# Interface mutations in a nanobody designed against a NIPSNAP domain-containing protein

The target was a NIPSNAP domain-containing protein from Actinomycetes.

Target sequence: MAEYMLAQLRLRYGFATLERYNATMPLVRDLFESQGIRLRHGVVTRVGPLFEAWNLWEIEDQGHVARAFAALASSPSPEFETVAQALDEIVVSEDVRYLESLPFSPV

Starting nanobody (the binder), numbered sequentially along the chain: QLQLVESGGGLVQAGGSLRLSCTASGSTGSMGWFRQGPGKEREFVASILYFWGFAYYVDSVKGRFTISRDNAKNTLYLQMNSLKSEDTAVYYCAAKRFGGGTEYAHWGKGTRVTVSS

All structures and binding effects described here were predicted by computation, and none was measured.

## 1. Phe54 to Tyr

The first candidate changed binder Phe54, which lay against target Pro76, Phe80 and Glu81, to Tyr. Predicted binding was greatly improved, and this became the running best. Tyr54 kept those contacts, reached target Ala73 and hydrogen-bonded to Glu81. The hydroxyl probably added a polar anchor without sacrificing ring packing.

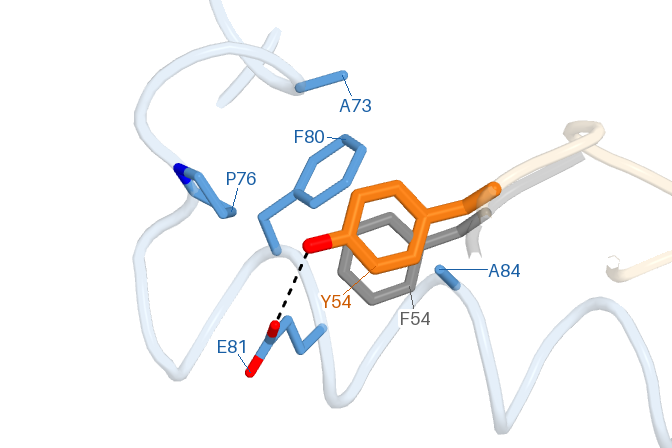
Binder Phe54 (gray) to Tyr (orange), with target Ala73, Pro76, Phe80, Glu81 and Ala84 in blue. Only one of the repeated predictions is pictured each time, with dashes for its possible hydrogen bonds; the text follows the consensus of the predictions, so the two can differ.

## 2. Phe51 to Ala

Binder Phe51 was mutated to Ala. It had contacted target Leu9, Leu87, Asp88, Val91 and Glu94, with a backbone hydrogen bond to Asp88. Incorporating Ala was predicted to reduce affinity sharply, and Phe51 stayed. The complex could not be modelled reliably, but a methyl group presumably could not replace the ring's hydrophobic packing.

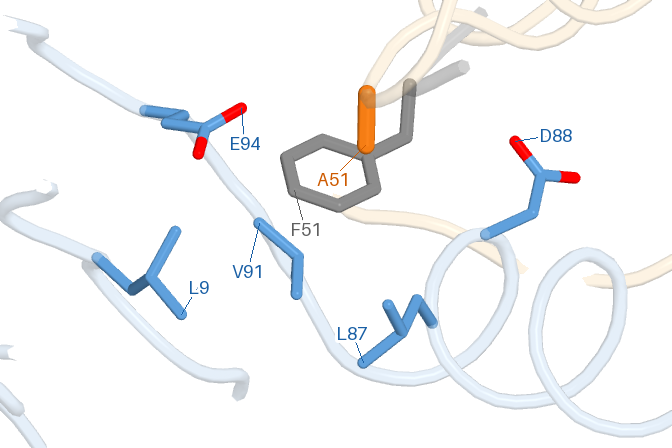
Binder Phe51 to Ala, with target Leu9, Leu87, Asp88, Val91 and Glu94.

## 3. Leu49 to Thr

Binder Leu49, resting on target Ala84 and Asp88, was changed to Thr. Computed affinity improved over the running best, and the mutation was kept. Thr49 touched the same residues, while neighbouring contacts shifted: binder Trp52 gained target Leu31, binder Phe51 lost target Leu9, and binder Tyr54 lost target Ala73. A smaller, more polar side chain may sit more comfortably beside the Asp88 carboxylate.

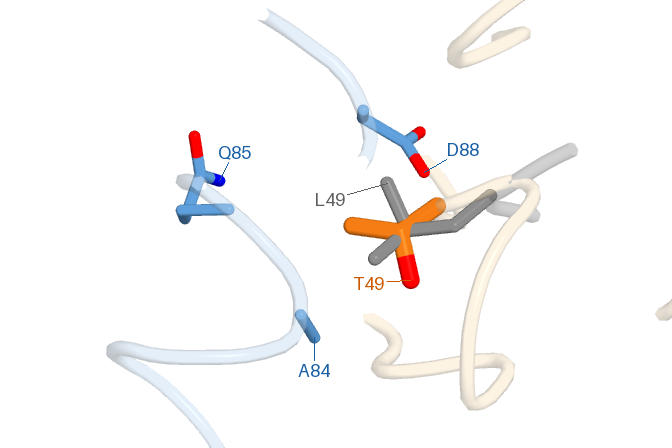
Binder Leu49 to Thr, with target Ala84, Gln85 and Asp88.

## 4. Thr49 to Trp

The binder's new Thr49, against target Ala84 and Asp88, was replaced with Trp. Once Trp was introduced, the nanobody became a much weaker predicted binder, so Thr49 remained. No dependable binding arrangement emerged. The indole was probably too bulky for a position so close to the target helix.

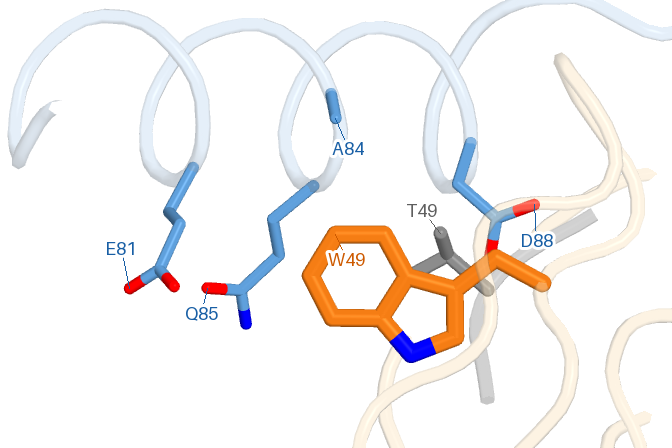
Binder Thr49 to Trp, with target Glu81, Ala84, Gln85 and Asp88.

## 5. Ser30 to Thr

Binder Ser30, which hydrogen-bonded to target Asp88 through both backbone and side chain, was mutated to Thr. The predicted verdict was steady binding, and the running best was unchanged. Thr30 preserved these bonds, suggesting that its extra methyl group mattered little.

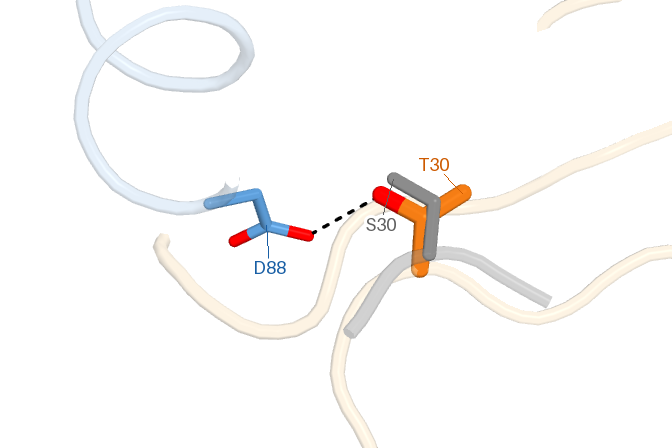
Binder Ser30 to Thr, beside target Asp88.

## 6. Phe98 to Leu

This candidate changed binder Phe98, which leaned on target Val92, to Leu. Modelled binding was improved, and Leu98 was carried forward. It contacted target Asp88 as well as Val92, while binder Tyr54 gained target Ala84. The branched side chain may have fitted this surface better than a flat ring.

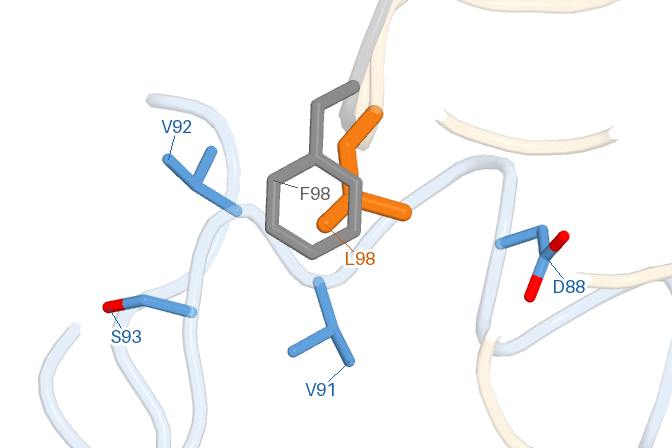
Binder Phe98 to Leu, with target Asp88, Val91, Val92 and Ser93.

## 7. Trp52 to Gly

Binder Trp52, nestled among target Val28, Leu31, Phe69, Phe80, Val83, Ala84 and Leu87, was mutated to Gly. Incorporating Gly reduced predicted affinity, and Trp52 was retained. Gly52 only grazed target Phe69, Ala73 and Phe80. Removing the side chain likely left this hydrophobic pocket largely empty.

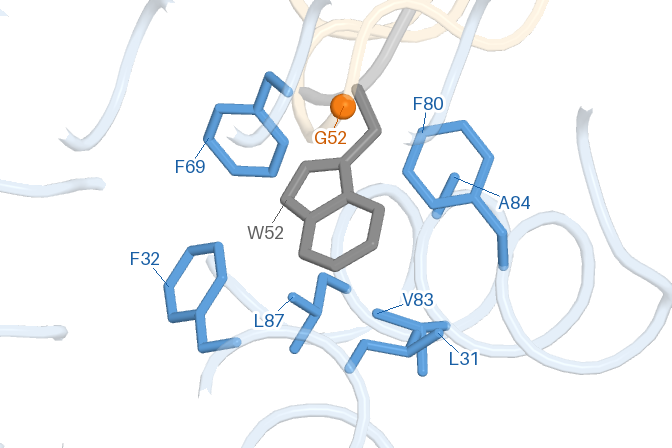
Binder Trp52 to Gly, with target Leu31, Phe32, Phe69, Phe80, Val83, Ala84 and Leu87.

## 8. Trp52 to Met

The same pocket-filling binder Trp52 was next changed to Met. In silico, affinity declined relative to the running best, and the candidate was set aside. Met52 contacted target Phe32, Phe69, Phe80 and Val83 but missed Val28, Leu31, Ala84 and Leu87. Hydrophobicity alone seemed insufficient without the breadth and rigidity of the indole.

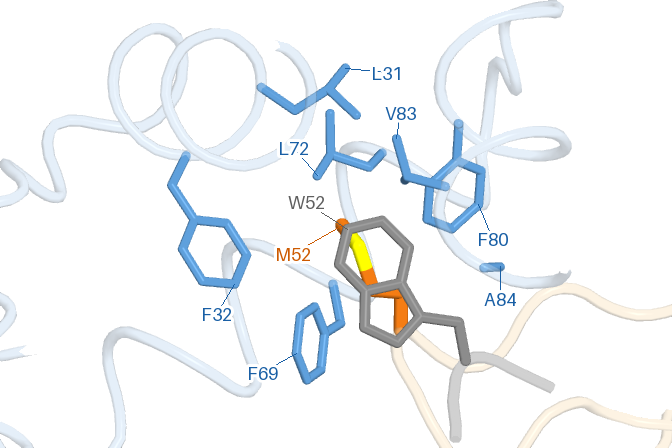
Binder Trp52 to Met, with target residues including Phe32, Phe69, Phe80 and Val83.

## 9. Tyr54 to Lys

Binder Tyr54 was mutated to Lys. It had touched target Pro76, Phe80, Glu81 and Ala84 and hydrogen-bonded to Glu81. With Lys in place, the nanobody became a far weaker predicted binder, and Tyr54 stayed. Lys54 lost the Pro76 contact and the hydrogen bond, and binder Tyr56 also lost its bond to target Glu81. No salt bridge to Glu81 appeared, so opposite charge was apparently a poor substitute for the ring and hydroxyl.

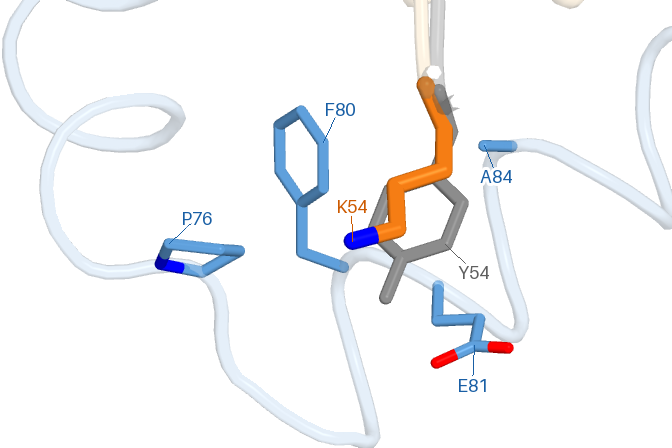
Binder Tyr54 to Lys, with target Pro76, Phe80, Glu81 and Ala84.

## 10. Trp52 to Pro

Binder Trp52, in the pocket around target Phe69 and Phe80, was replaced with Pro. The computed verdict was greatly worsened binding, and the mutation was dropped. The nanobody could not be placed with confidence. Because Pro cost more than Gly had, it may have distorted the binding loop as well as vacating the pocket.

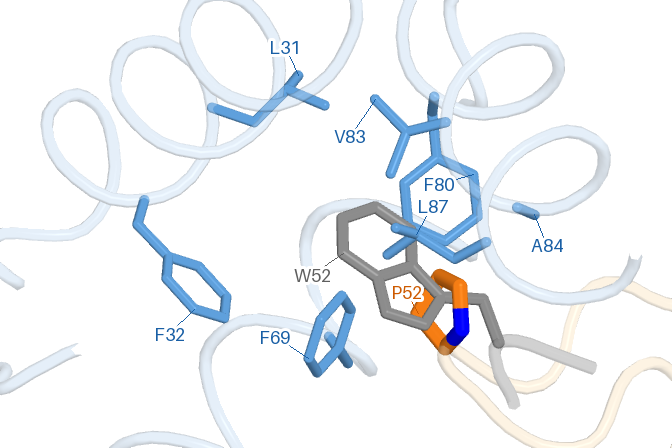
Binder Trp52 to Pro, with target residues including Phe69, Phe80, Val83 and Leu87.

## 11. Arg97 to Gln

Binder Arg97, which only brushed target Asp88, was changed to Gln. Predicted binding was essentially unchanged, and the running best stood. Gln97 made no consistent contact with the target, suggesting that the positive charge here had contributed little.

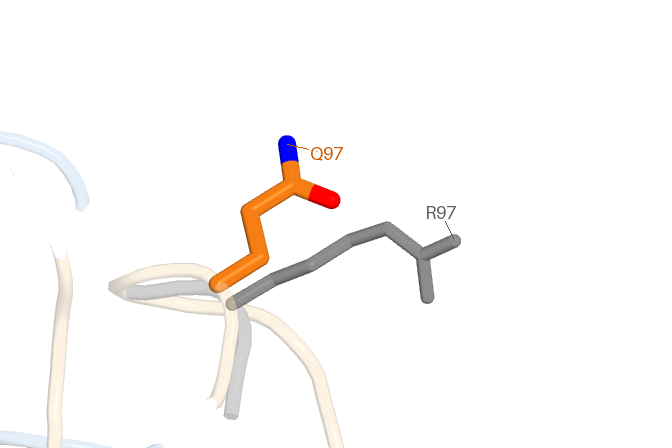
Binder Arg97 to Gln, with no target residue near enough to be drawn.

## 12. Phe51 to Glu

Binder Phe51, then lying against target Leu87, Asp88, Val91 and Glu94, was mutated to Glu. Incorporating Glu was predicted to reduce affinity severely, so it was not adopted. Glu51 sat close to the like-charged target Glu94, and binder Gly99 lost its backbone hydrogen bond with target Asp88. Repulsion probably compounded the loss of hydrophobic packing.

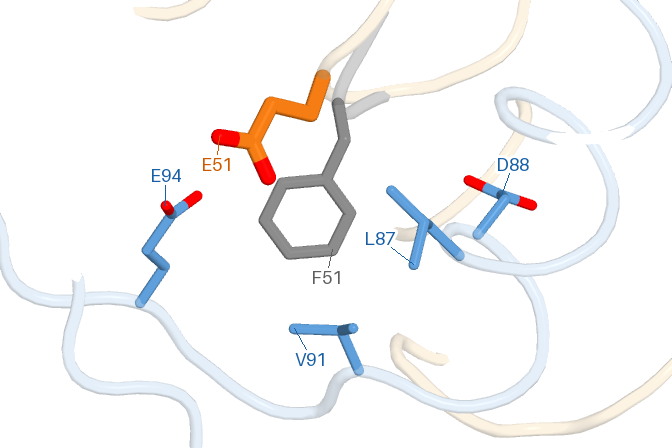
Binder Phe51 to Glu, with target Leu87, Asp88, Val91 and Glu94.

## 13. Tyr54 to Gln

Binder Tyr54, which covered target Pro76, Phe80 and Ala84 and bonded to Glu81, was changed to Gln. Computed affinity fell below that of the running best, which kept Tyr54. Gln54 touched the same residues but lacked the hydrogen bond, and binder Tyr56 switched its bond from the side chain of target Glu81 to the backbone. A flexible amide apparently could not stand in for a hydroxyl held on a rigid ring.

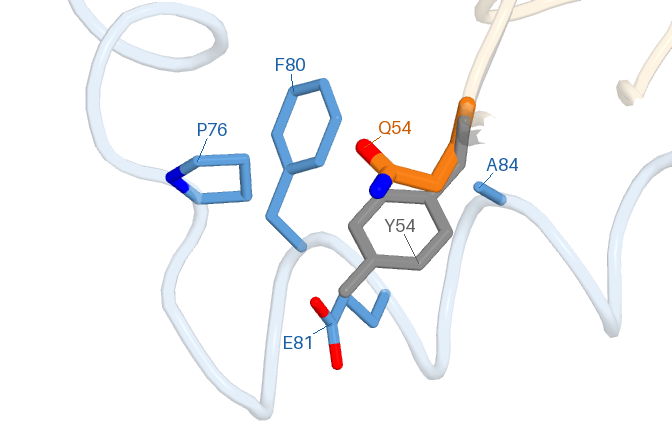
Binder Tyr54 to Gln, with target Pro76, Phe80, Glu81 and Ala84.

## 14. Thr49 to Leu, Trp52 to Pro and Thr102 to Ser

This candidate combined binder Thr49 to Leu, Trp52 to Pro and Thr102 to Ser. Thr49 had contacted target Ala84 and Asp88, Trp52 had filled the hydrophobic pocket, and Thr102 had skimmed target Glu89. Once these were introduced, the nanobody was predicted to bind far more weakly, and none was kept. No reliable complex was obtained. Pro52 alone had been very damaging and Leu49 had trailed Thr, but their shares here, and that of Ser102, could not be separated.

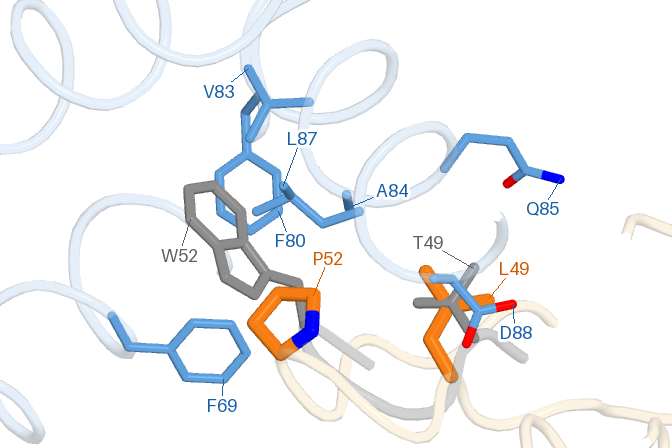
Binder Trp52 to Pro and Thr49 to Leu, with target residues including Phe69, Phe80, Ala84 and Asp88.

## 15. Ser30 to His

Binder Ser30, still hydrogen-bonded to target Asp88, was mutated to His. The modelled verdict was roughly steady binding, and Ser30 stayed in the running best. His30 kept only the backbone bond to Asp88, which implied that the side-chain bond was dispensable.

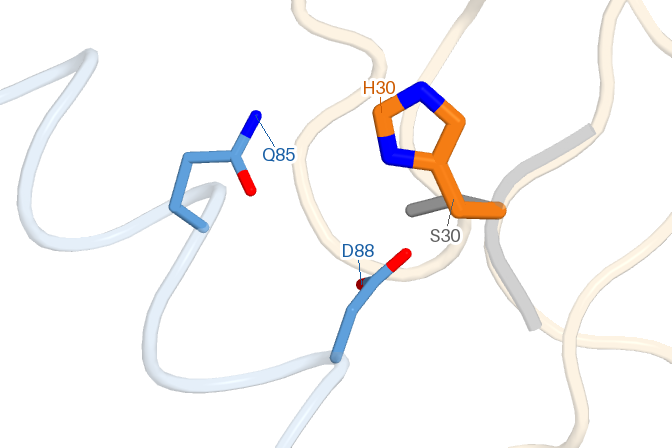
Binder Ser30 to His, with target Gln85 and Asp88.

## 16. Ser30 to Thr, Lys96 to Arg and Arg97 to Glu

Binder Ser30 to Thr, Lys96 to Arg and Arg97 to Glu were made together. Ser30 had bonded to target Asp88, which Arg97 only grazed. Lys96, salt-bridged to Asp88 in the starting design, had no persistent target contact by this stage. In predicted binding the candidate was improved, and all three mutations were kept.

Thr30 preserved the bonds to Asp88, while Arg96 and Glu97 lightly touched target Glu89 and Asp88, respectively. Binder Gly101 gained a backbone hydrogen bond with Glu89, and binder Thr102 settled against that residue. Better seating of this loop may explain the gain, but no single mutation could be credited, and Thr30 alone had been neutral.

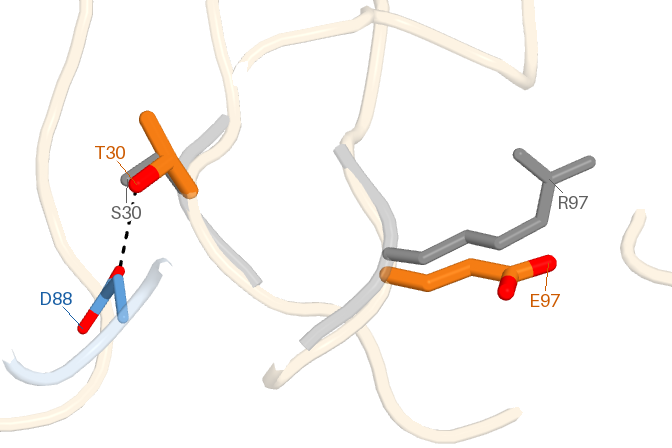
Binder Ser30 to Thr and Arg97 to Glu, with target Asp88.

## 17. Phe51 to His

Binder Phe51, against target Leu87, Asp88, Val91 and Glu94, was changed to His. Incorporating His reduced predicted affinity, and Phe51 was retained. His51 still touched Leu87 and Val91 and added a side-chain hydrogen bond to Asp88 alongside the backbone one, but no longer packed against Asp88 or Glu94. The smaller, more polar ring seemed a partial substitute, costing less than Ala or Glu had.

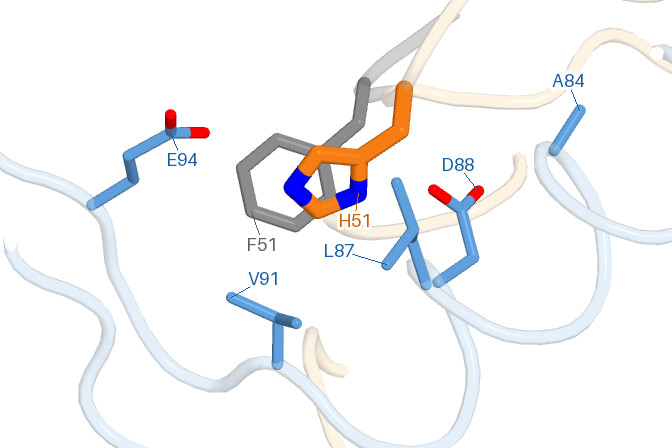
Binder Phe51 to His, with target Ala84, Leu87, Asp88, Val91 and Glu94.

## The final design and what the target favored

Candidate 16 was the best overall, with a confidently modelled interface and far better predicted binding than the start. It carried Ser30 to Thr, Leu49 to Thr, Phe54 to Tyr, Lys96 to Arg, Arg97 to Glu and Phe98 to Leu.

Final sequence: QLQLVESGGGLVQAGGSLRLSCTASGSTGTMGWFRQGPGKEREFVASITYFWGYAYYVDSVKGRFTISRDNAKNTLYLQMNSLKSEDTAVYYCAARELGGGTEYAHWGKGTRVTVSS

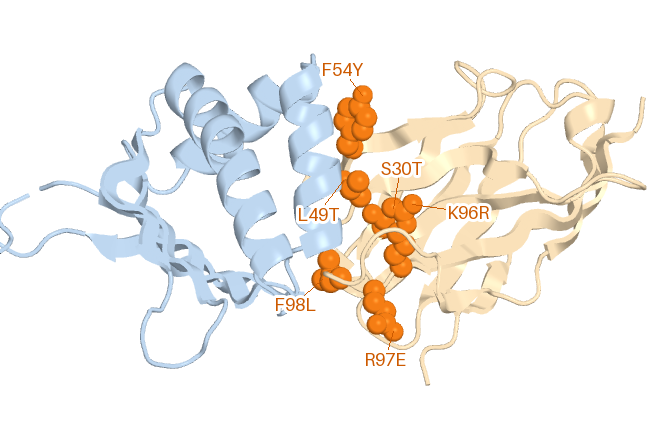
The final complex, with the target in pale blue, the binder in pale orange and side chains that differ from the start as orange spheres.

The predictions favored an aromatic core on the binder: Phe51 against target Leu87 and Val91, Trp52 in the hydrophobic pocket around target Phe69 and Phe80, and Tyr54 on target Pro76 and Phe80 with a hydrogen bond to Glu81. Around this core, they preferred a compact Thr at binder position 49 and Leu over Phe at 98. Binder backbone groups hydrogen-bonded to target Asp88, Glu89 and Val91, while binder positions 30 and 97 tolerated varied side chains.

The predictions disfavored bulk at binder position 49, small or polar residues at 51 (especially an acid near target Glu94), smaller residues at 52 (especially Pro), and replacements at 54 that gave up the ring-mounted hydroxyl.